# Designing a minibinder for a YlxP-like protein

Our target is a YlxP-like protein: MSIGSLIIEAMIYNAQSLKQKRSVTKSVAARLKQRLNVSIAEINHQDVWQRTEWAIVSVSAEKKQAEKELQKAISILETYNDLEITNITWEWL

Our starting binder is: SDEDEEQIERVMREAGASEEQISKMLAFYRKLVANGGRFSEAELEEFVKSLDSPGLVALEVVVRLARRANARSQ

Computed backbone of the complex, before any changes:
């Protein structure tokens, strides 16, 4: 059993309120959960308009499969024009 | 620490975890801190089996906080 985590810091450039930020972060979370077998939550910057930090977790029997799923998560995040990934940290438990 | 436990609770509630799941996670956090941030693979696997999807995302946060707390106590 392999447990892989992405810690992702990102900027949300056009957010002018927490409501606008949460609209973006909720859309991201919904899309990742719909397309992938991952768990996601915001773990920092909850009260900051233009920043977020997510933990994205995938569990699989094999490390290669969990890694592949998390790579797909990064690719999906890169499709958002108003979102810029500023840091990615990989952790394996 | 009280601050760490508040963060764990917040993340889990935002992810939709039940109070039972939150209580289990806090107990695991306290055990992990008491053990110097160490756990066996068997302990982790058994604990993970008891978690739902909201609990899995919080596990990463818990491990990070417990390891940080132990590093600061040295």
């Amino acid at each position: 059993m392999s447990i892989g985590s992405l810690i992702i810091e990102a900027m949300i450039y056009n957010a002018q309120s927490l409501k606008q930020k949460r609209s973006v972060t909720k859309s991201v979370a919904a899309r990742l959960k719909q397309r992938l077998n991952v768990s996601i939550a915001e773990i920092n910057h909850q009260d900051v308009w233009q920043r977020t930090e997510w933990a994205i977790v995938s569990v699989s029997a094999e490390k290669k499969q969990a890694e592949k799923e998390l790579q797909k998560a990064i690719s999906i995040l890169e499709t958002y024009n108003d979102l810029e990934i500023t840091n990615i940290t990989w952790e394996w438990l | 620490s009280d601050e760490d436990e508040e963060q764990i609770e917040r993340v889990m509630r935002e992810a939709g975890a039940s109070e039972e799941q939150i209580s289990k996670m806090l107990a695991f956090y306290r055990k992990l801190v008491a053990n110097g941030g160490r756990f066996s693979e068997a302990e982790l696997e058994e604990f993970v089996k008891s978690l739902d999807s909201p609990g899995l995302v919080a596990l990463e946060v818990v491990v990070r906080l417990a390891r940080r707390a132990n590093a600061r106590s040295q």

Every structure and outcome here is a computer prediction, not a measurement.

## Glutamate 60 to arginine

We begin with binder Glu60, which touches target Ser5 and Ile7 and sits near the like-charged Glu91. Arginine here appears to impair predicted binding, leaving no reliable placement. Its charge should suit Glu91, so its length may be the problem.

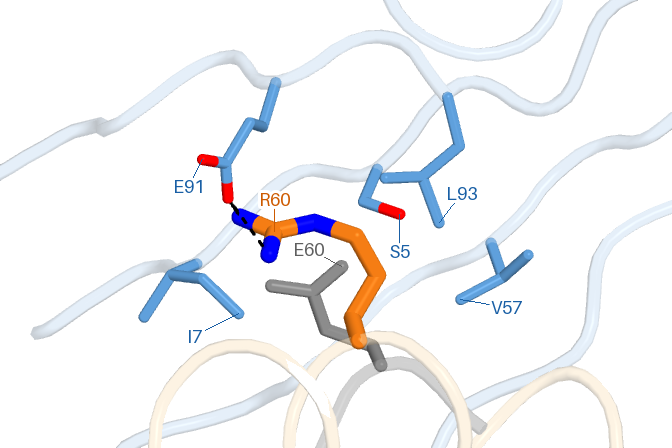
Glutamate 60 to arginine, old side chain gray and new orange, with target residues including Ser5 and Glu91 in blue. The close-ups each come from a single predicted structure, whose polar contacts are dashed; a bond that most other predictions lack is treated as absent in the text.

## Glutamate 14 to aspartate, leucine 59 to aspartate

Binder Glu14 grazes target Glu42 and Gln46, while binder Leu59 rests on target Leu93. What the two aspartates produce is weaker predicted binding, with no clear docking position. Charge beside a hydrophobic patch may be costly, but we cannot separate the mutations.

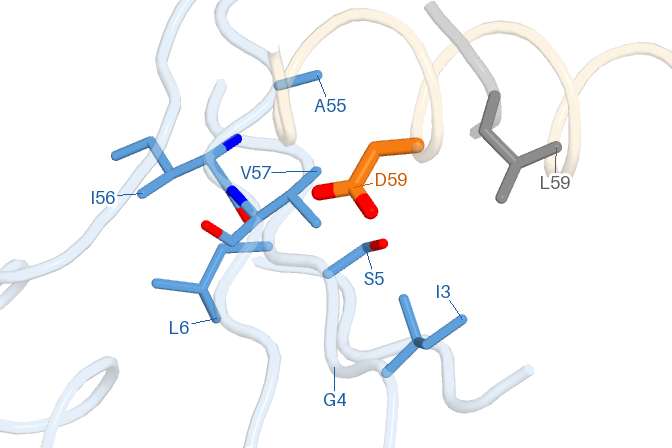
Leucine 59 to aspartate, overlaid on the earlier pose near target Ile3 and Ser5.

## Leucine 56 to serine

Leu56, in the binder's fourth helix, leans against target Val59. For the serine candidate, modelled binding probably deteriorates. Its placement is uncertain, perhaps because serine is too small to cover that valine.

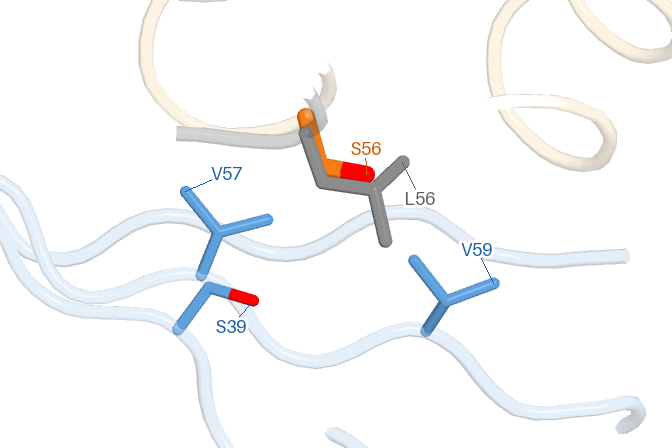
Leucine 56 to serine, overlaid on the earlier pose near target Val59.

## Leucine 56 to histidine

Take the same leucine, still against target Val59. Once histidine is in the sequence, affinity is predicted to be far higher, and this becomes our reference, the design we build on. His56 keeps that contact, and binder Glu14 gains a hydrogen bond to target Glu42's backbone. The ring may seat the whole binder differently.

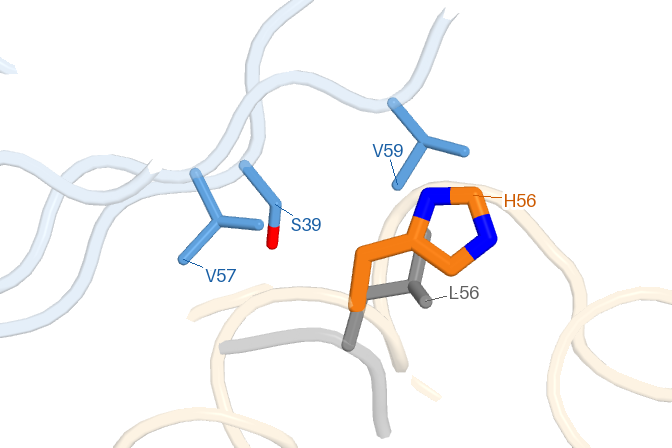
Leucine 56 to histidine, with target Ser39, Val57 and Val59.

## Serine 53 to arginine, glutamate 60 to valine

Binder Ser53 only brushes target Asn37 and Ser39; binder Glu60 hydrogen-bonds to target Ser5 and meets Ile7 and Glu91. Together, these mutations appear to improve predicted binding greatly, and both enter the reference. Arg53 hydrogen-bonds to target Asn37, touches Val38 and makes a backbone bond with Ser39. Val60 contacts target Ser5 and Val57. The new bonds, relief of charge repulsion, or both could be responsible.

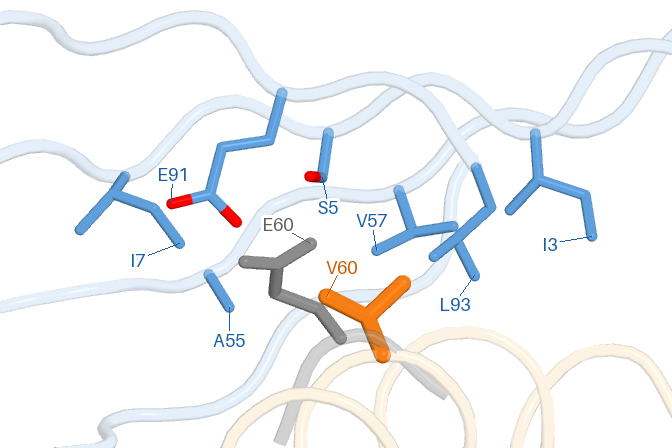
Glutamate 60 to valine, with target Ser5, Val57 and Glu91.

## Valine 60 to asparagine

Binder Val60 now lies against target Ser5 and Val57. What asparagine produces is weaker predicted binding. It touches target Ser5 and Leu93, and its polar amide probably suits this largely hydrophobic surface less well.

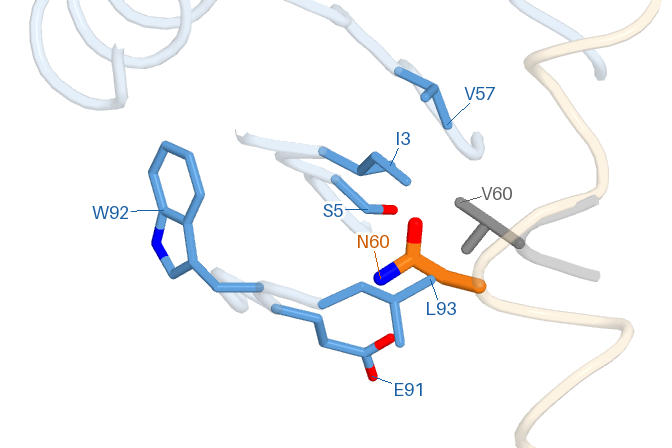
Valine 60 to asparagine, with target Ser5, Val57 and Leu93.

## Arginine 53 to threonine

Binder Arg53 runs along target Asn37, Val38 and Ser39. For the threonine candidate, computed binding probably deteriorates. Only the backbone bond to Ser39 survives, suggesting that arginine's reach to the target loop matters.

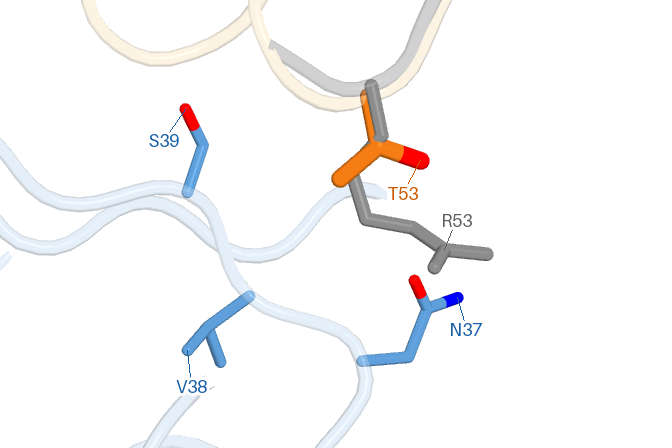
Arginine 53 to threonine, with target Asn37, Val38 and Ser39.

## Alanine 15 to isoleucine, valine 63 to tyrosine

Binder Ala15 hardly reaches target Lys33 and Ile40, while binder Val63 meets target Leu93. Once both mutations are in, expected affinity is about unchanged, so the reference stays. Ile15 remains peripheral and Tyr63 still meets Leu93, so the extra bulk seems to add little.

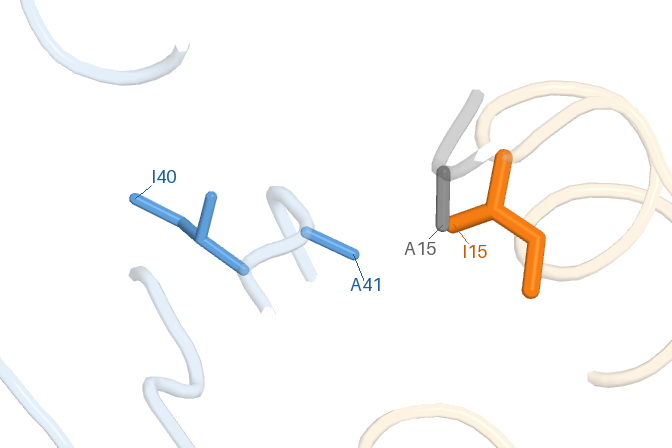
Alanine 15 to isoleucine, with target Ile40 and Ala41.

## Valine 48 to leucine

In the binder's third helix, Val48 touches target Met1. Leucine appears to have essentially no effect on predicted binding, and is not kept. It also reaches target Ile3 and Val59, so notice that added contacts need not bring a gain.

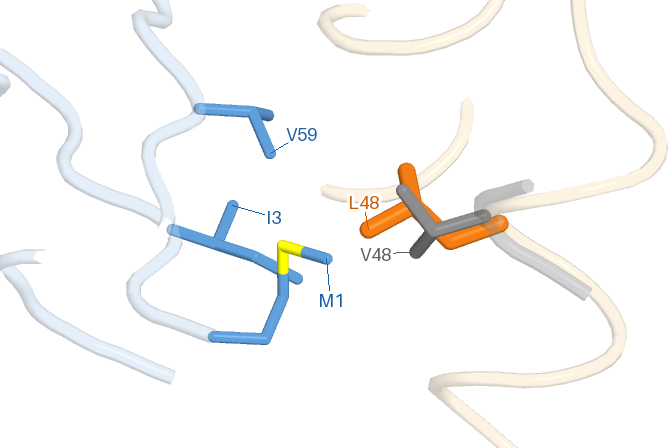
Valine 48 to leucine, with target Met1, Ile3 and Val59.

## Valine 61 to isoleucine

Binder Val61 just skims target Ile43. What isoleucine produces is tighter predicted binding, giving us a new reference. Ile61 has no consistent target contact to explain this. The effect may be indirect: binder Gln7, Phe39 and Leu44 gain packing against target Ile43, Leu93 and Met1, respectively.

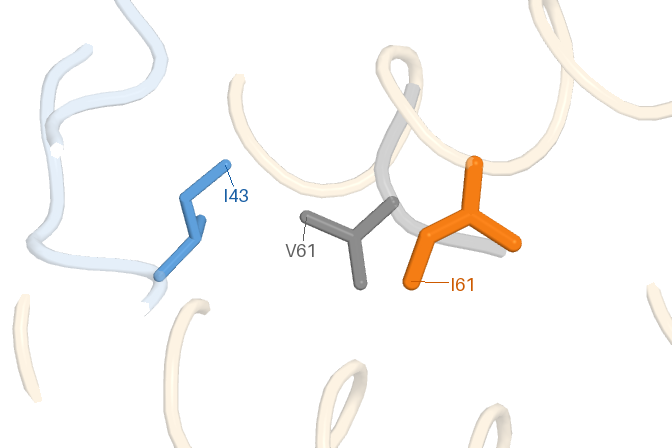
Valine 61 to isoleucine, with target Ile43.

## Glutamate 45 to tyrosine

Binder Glu45 rests against target Met1. For the tyrosine candidate, modelled binding probably deteriorates. Tyr45 hydrogen-bonds to Met1's backbone and reaches target Ile3, but binder Gln7 and Glu14 lose contacts. The local gain may come at the first helix's expense.

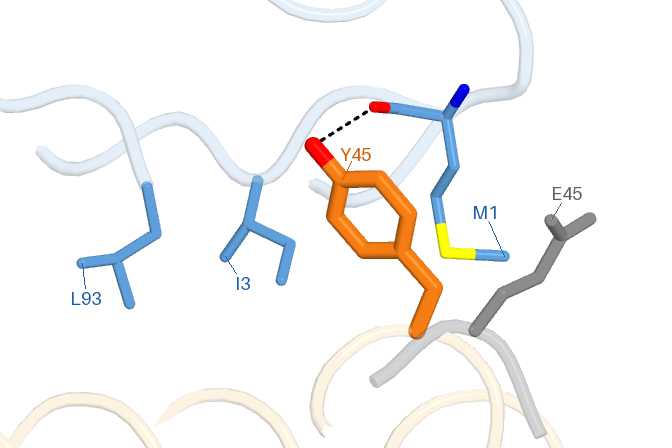
Glutamate 45 to tyrosine, with target Met1, Ile3 and Leu93.

## Arginine 53 to glutamine, valine 57 to phenylalanine

Binder Arg53 holds the target's Asn37 loop, and binder Val57 nestles among target Ser39, Ile40, Ala41 and Ala55. Once both are replaced, predicted affinity is far lower, and no dependable complex emerges. Phenylalanine may crowd a snug site, glutamine may release the loop, or both.

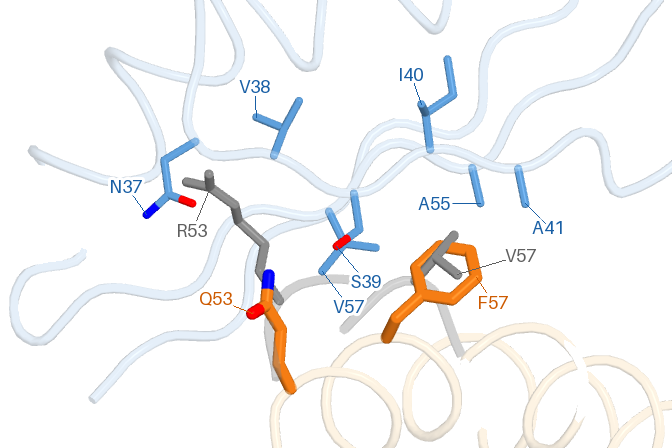
Arginine 53 to glutamine and valine 57 to phenylalanine, with target Asn37, Ser39 and Ala55.

## Valine 11 to isoleucine

In the binder's first helix, Val11 sits on target Ala41. Isoleucine appears to impair predicted binding. It adds contact with target Ile43, while binder Gln7, Phe39 and Leu44 lose their recently gained packing. The larger side chain may nudge the binder aside.

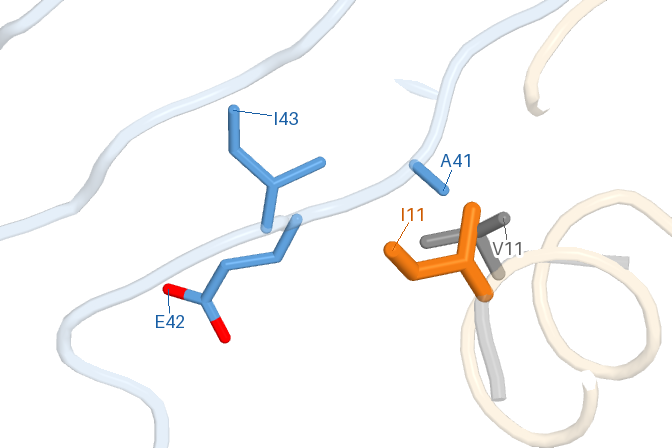
Valine 11 to isoleucine, with target Ala41, Glu42 and Ile43.

## Valine 63 to isoleucine

Binder Val63 now touches target Ile3, Glu91 and Leu93. What isoleucine produces is essentially unaltered predicted binding, so valine stays. Ile63 still meets Ile3 and Leu93; as the tyrosine candidate suggests, there seems to be room here.

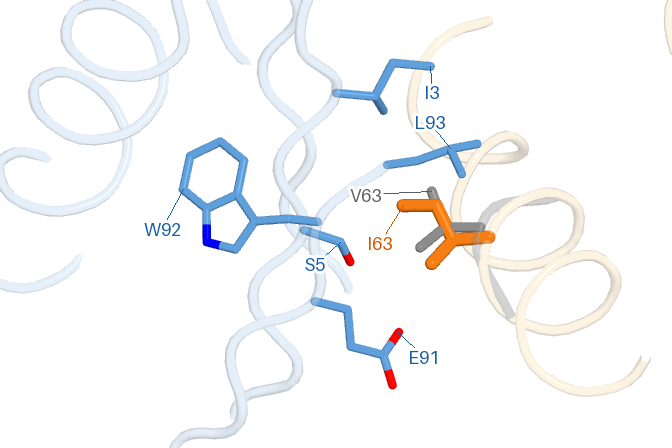
Valine 63 to isoleucine, with target Ile3, Glu91 and Leu93.

## Phenylalanine 39 to leucine, arginine 53 to isoleucine

Phe39, in a binder loop, contacts target Leu93, while binder Arg53 bonds to target Asn37. For this candidate, computed binding probably deteriorates sharply. Leu39 makes no lasting contact, and Ile53 holds only target Ser39. Either loss could contribute.

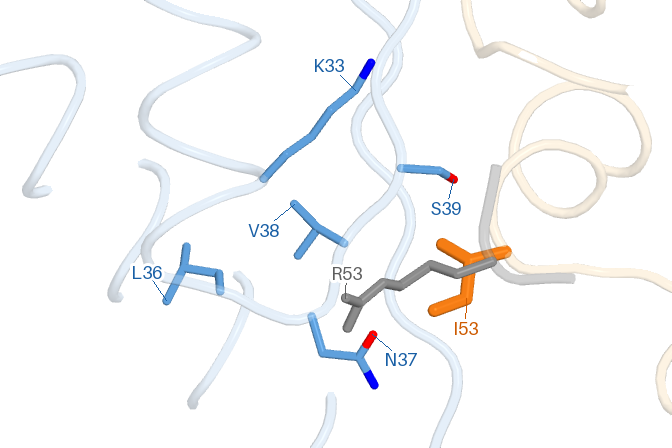
Arginine 53 to isoleucine, with target Asn37, Val38 and Ser39.

## Leucine 44 to tryptophan, arginine 64 to leucine

Binder Leu44 covers target Met1, Ile3 and Leu93; binder Arg64 touches target Ile7 and forms a salt bridge with Glu91. Once both mutations are in, expected affinity is far lower, with no trustworthy placement. Tryptophan may be too bulky and leucine cannot pair with a charge, but neither effect is isolated.

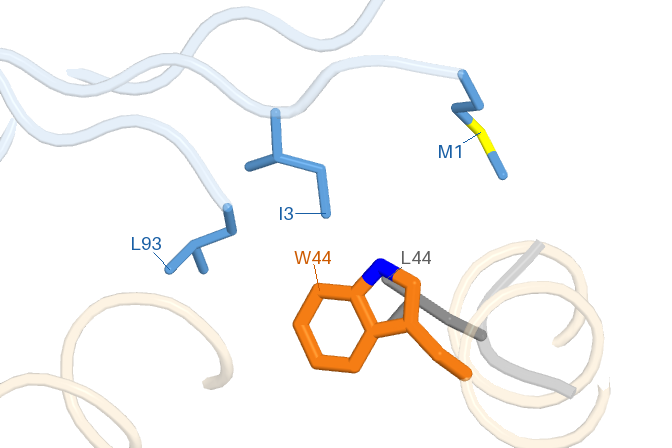
Leucine 44 to tryptophan, with target Met1, Ile3 and Leu93.

## Arginine 64 to lysine

Now binder Arg64 changes alone, beside target Ile7 and Glu91. Lysine appears to impair predicted binding. The salt bridge survives, but the Ile7 contact goes, and binder Gln7 lets go of target Ile43. Charge alone seems insufficient.

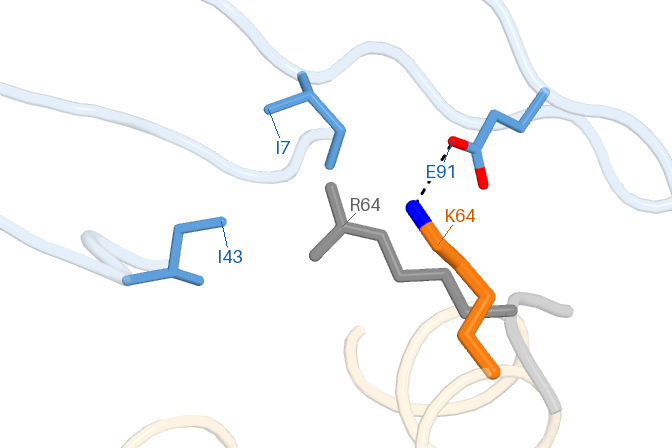
Arginine 64 to lysine, with target Ile7, Ile43 and Glu91.

## Valine 60 to leucine

In the current reference, binder Val60 touches target Ala55. What leucine produces is weaker modelled binding. It meets target Ser5, Ile7 and Glu91 instead, while binder Gln7 and Phe39 lose contacts. This site probably needs compactness as well as hydrophobicity.

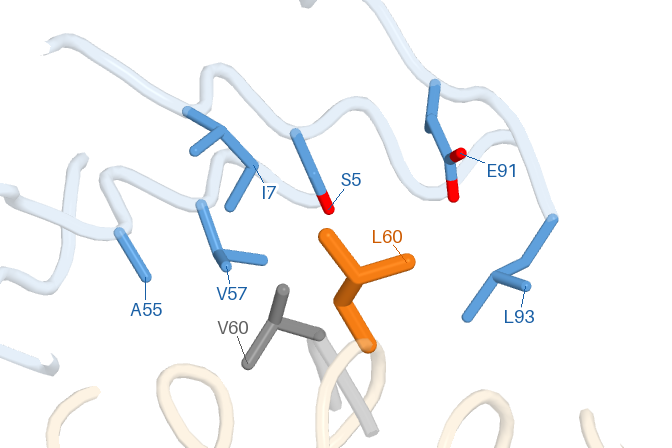
Valine 60 to leucine, with target Ser5, Ile7, Ala55 and Glu91.

## Glutamate 14 to isoleucine, histidine 56 to glutamine

Binder Glu14 touches target Ala41 and bonds to Glu42's backbone; binder His56 lies on target Val59. For this candidate, predicted binding probably deteriorates greatly, and its position is unresolved. Isoleucine's side chain cannot hydrogen-bond and glutamine lacks the ring; either could matter.

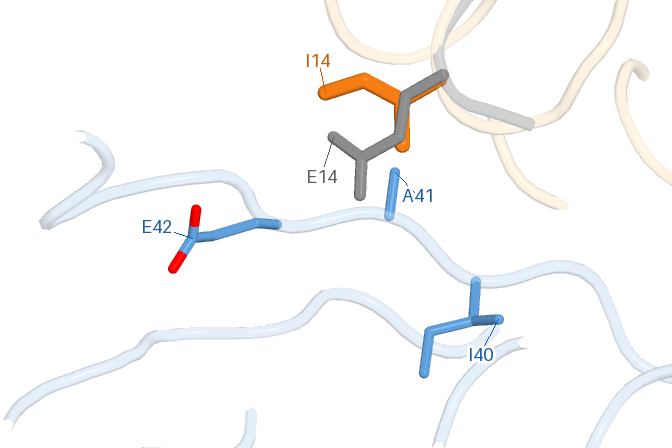
Glutamate 14 to isoleucine, overlaid on the earlier pose near target Ala41 and Glu42.

## What this target wants

Our best design, predicted to bind far better than the start, carries serine 53 to arginine, leucine 56 to histidine, glutamate 60 to valine and valine 61 to isoleucine: SDEDEEQIERVMREAGASEEQISKMLAFYRKLVANGGRFSEAELEEFVKSLDRPGHVALVIVVRLARRANARSQ

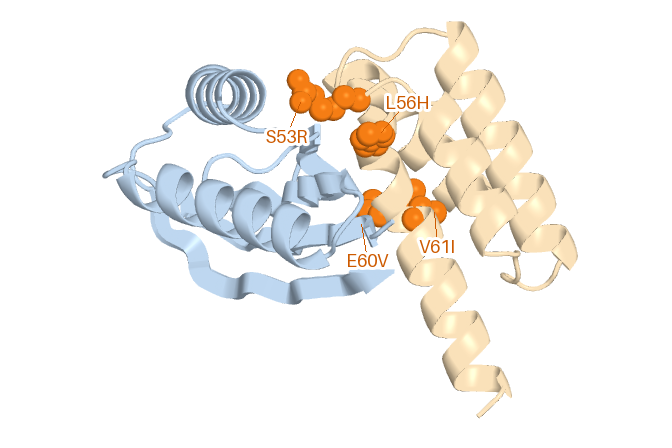
The final complex, target pale blue and binder pale orange, with mutated side chains as orange spheres.

The predictions favor a fourth helix fitted closely to the target's strands. On the binder, that means long, hydrogen-bonding Arg53, the ring of His56, compact hydrophobic Val57 and Val60, and Arg64 for both charge and packing. Ile61 seems to help indirectly, and position 63 tolerates larger side chains.

On one flank, binder Phe39, Leu44 and Val48 cover the hydrophobic patch around target Met1, Ile3 and Leu93. On the other, polar Gln7 and Glu14 bond to the target's backbone, with small Val11 between them.

The predictions argue against long or polar residues at binder position 60, serine at 56, shorter replacements for either arginine, and extra bulk at 11 or 45, where a contact gained locally comes with losses elsewhere.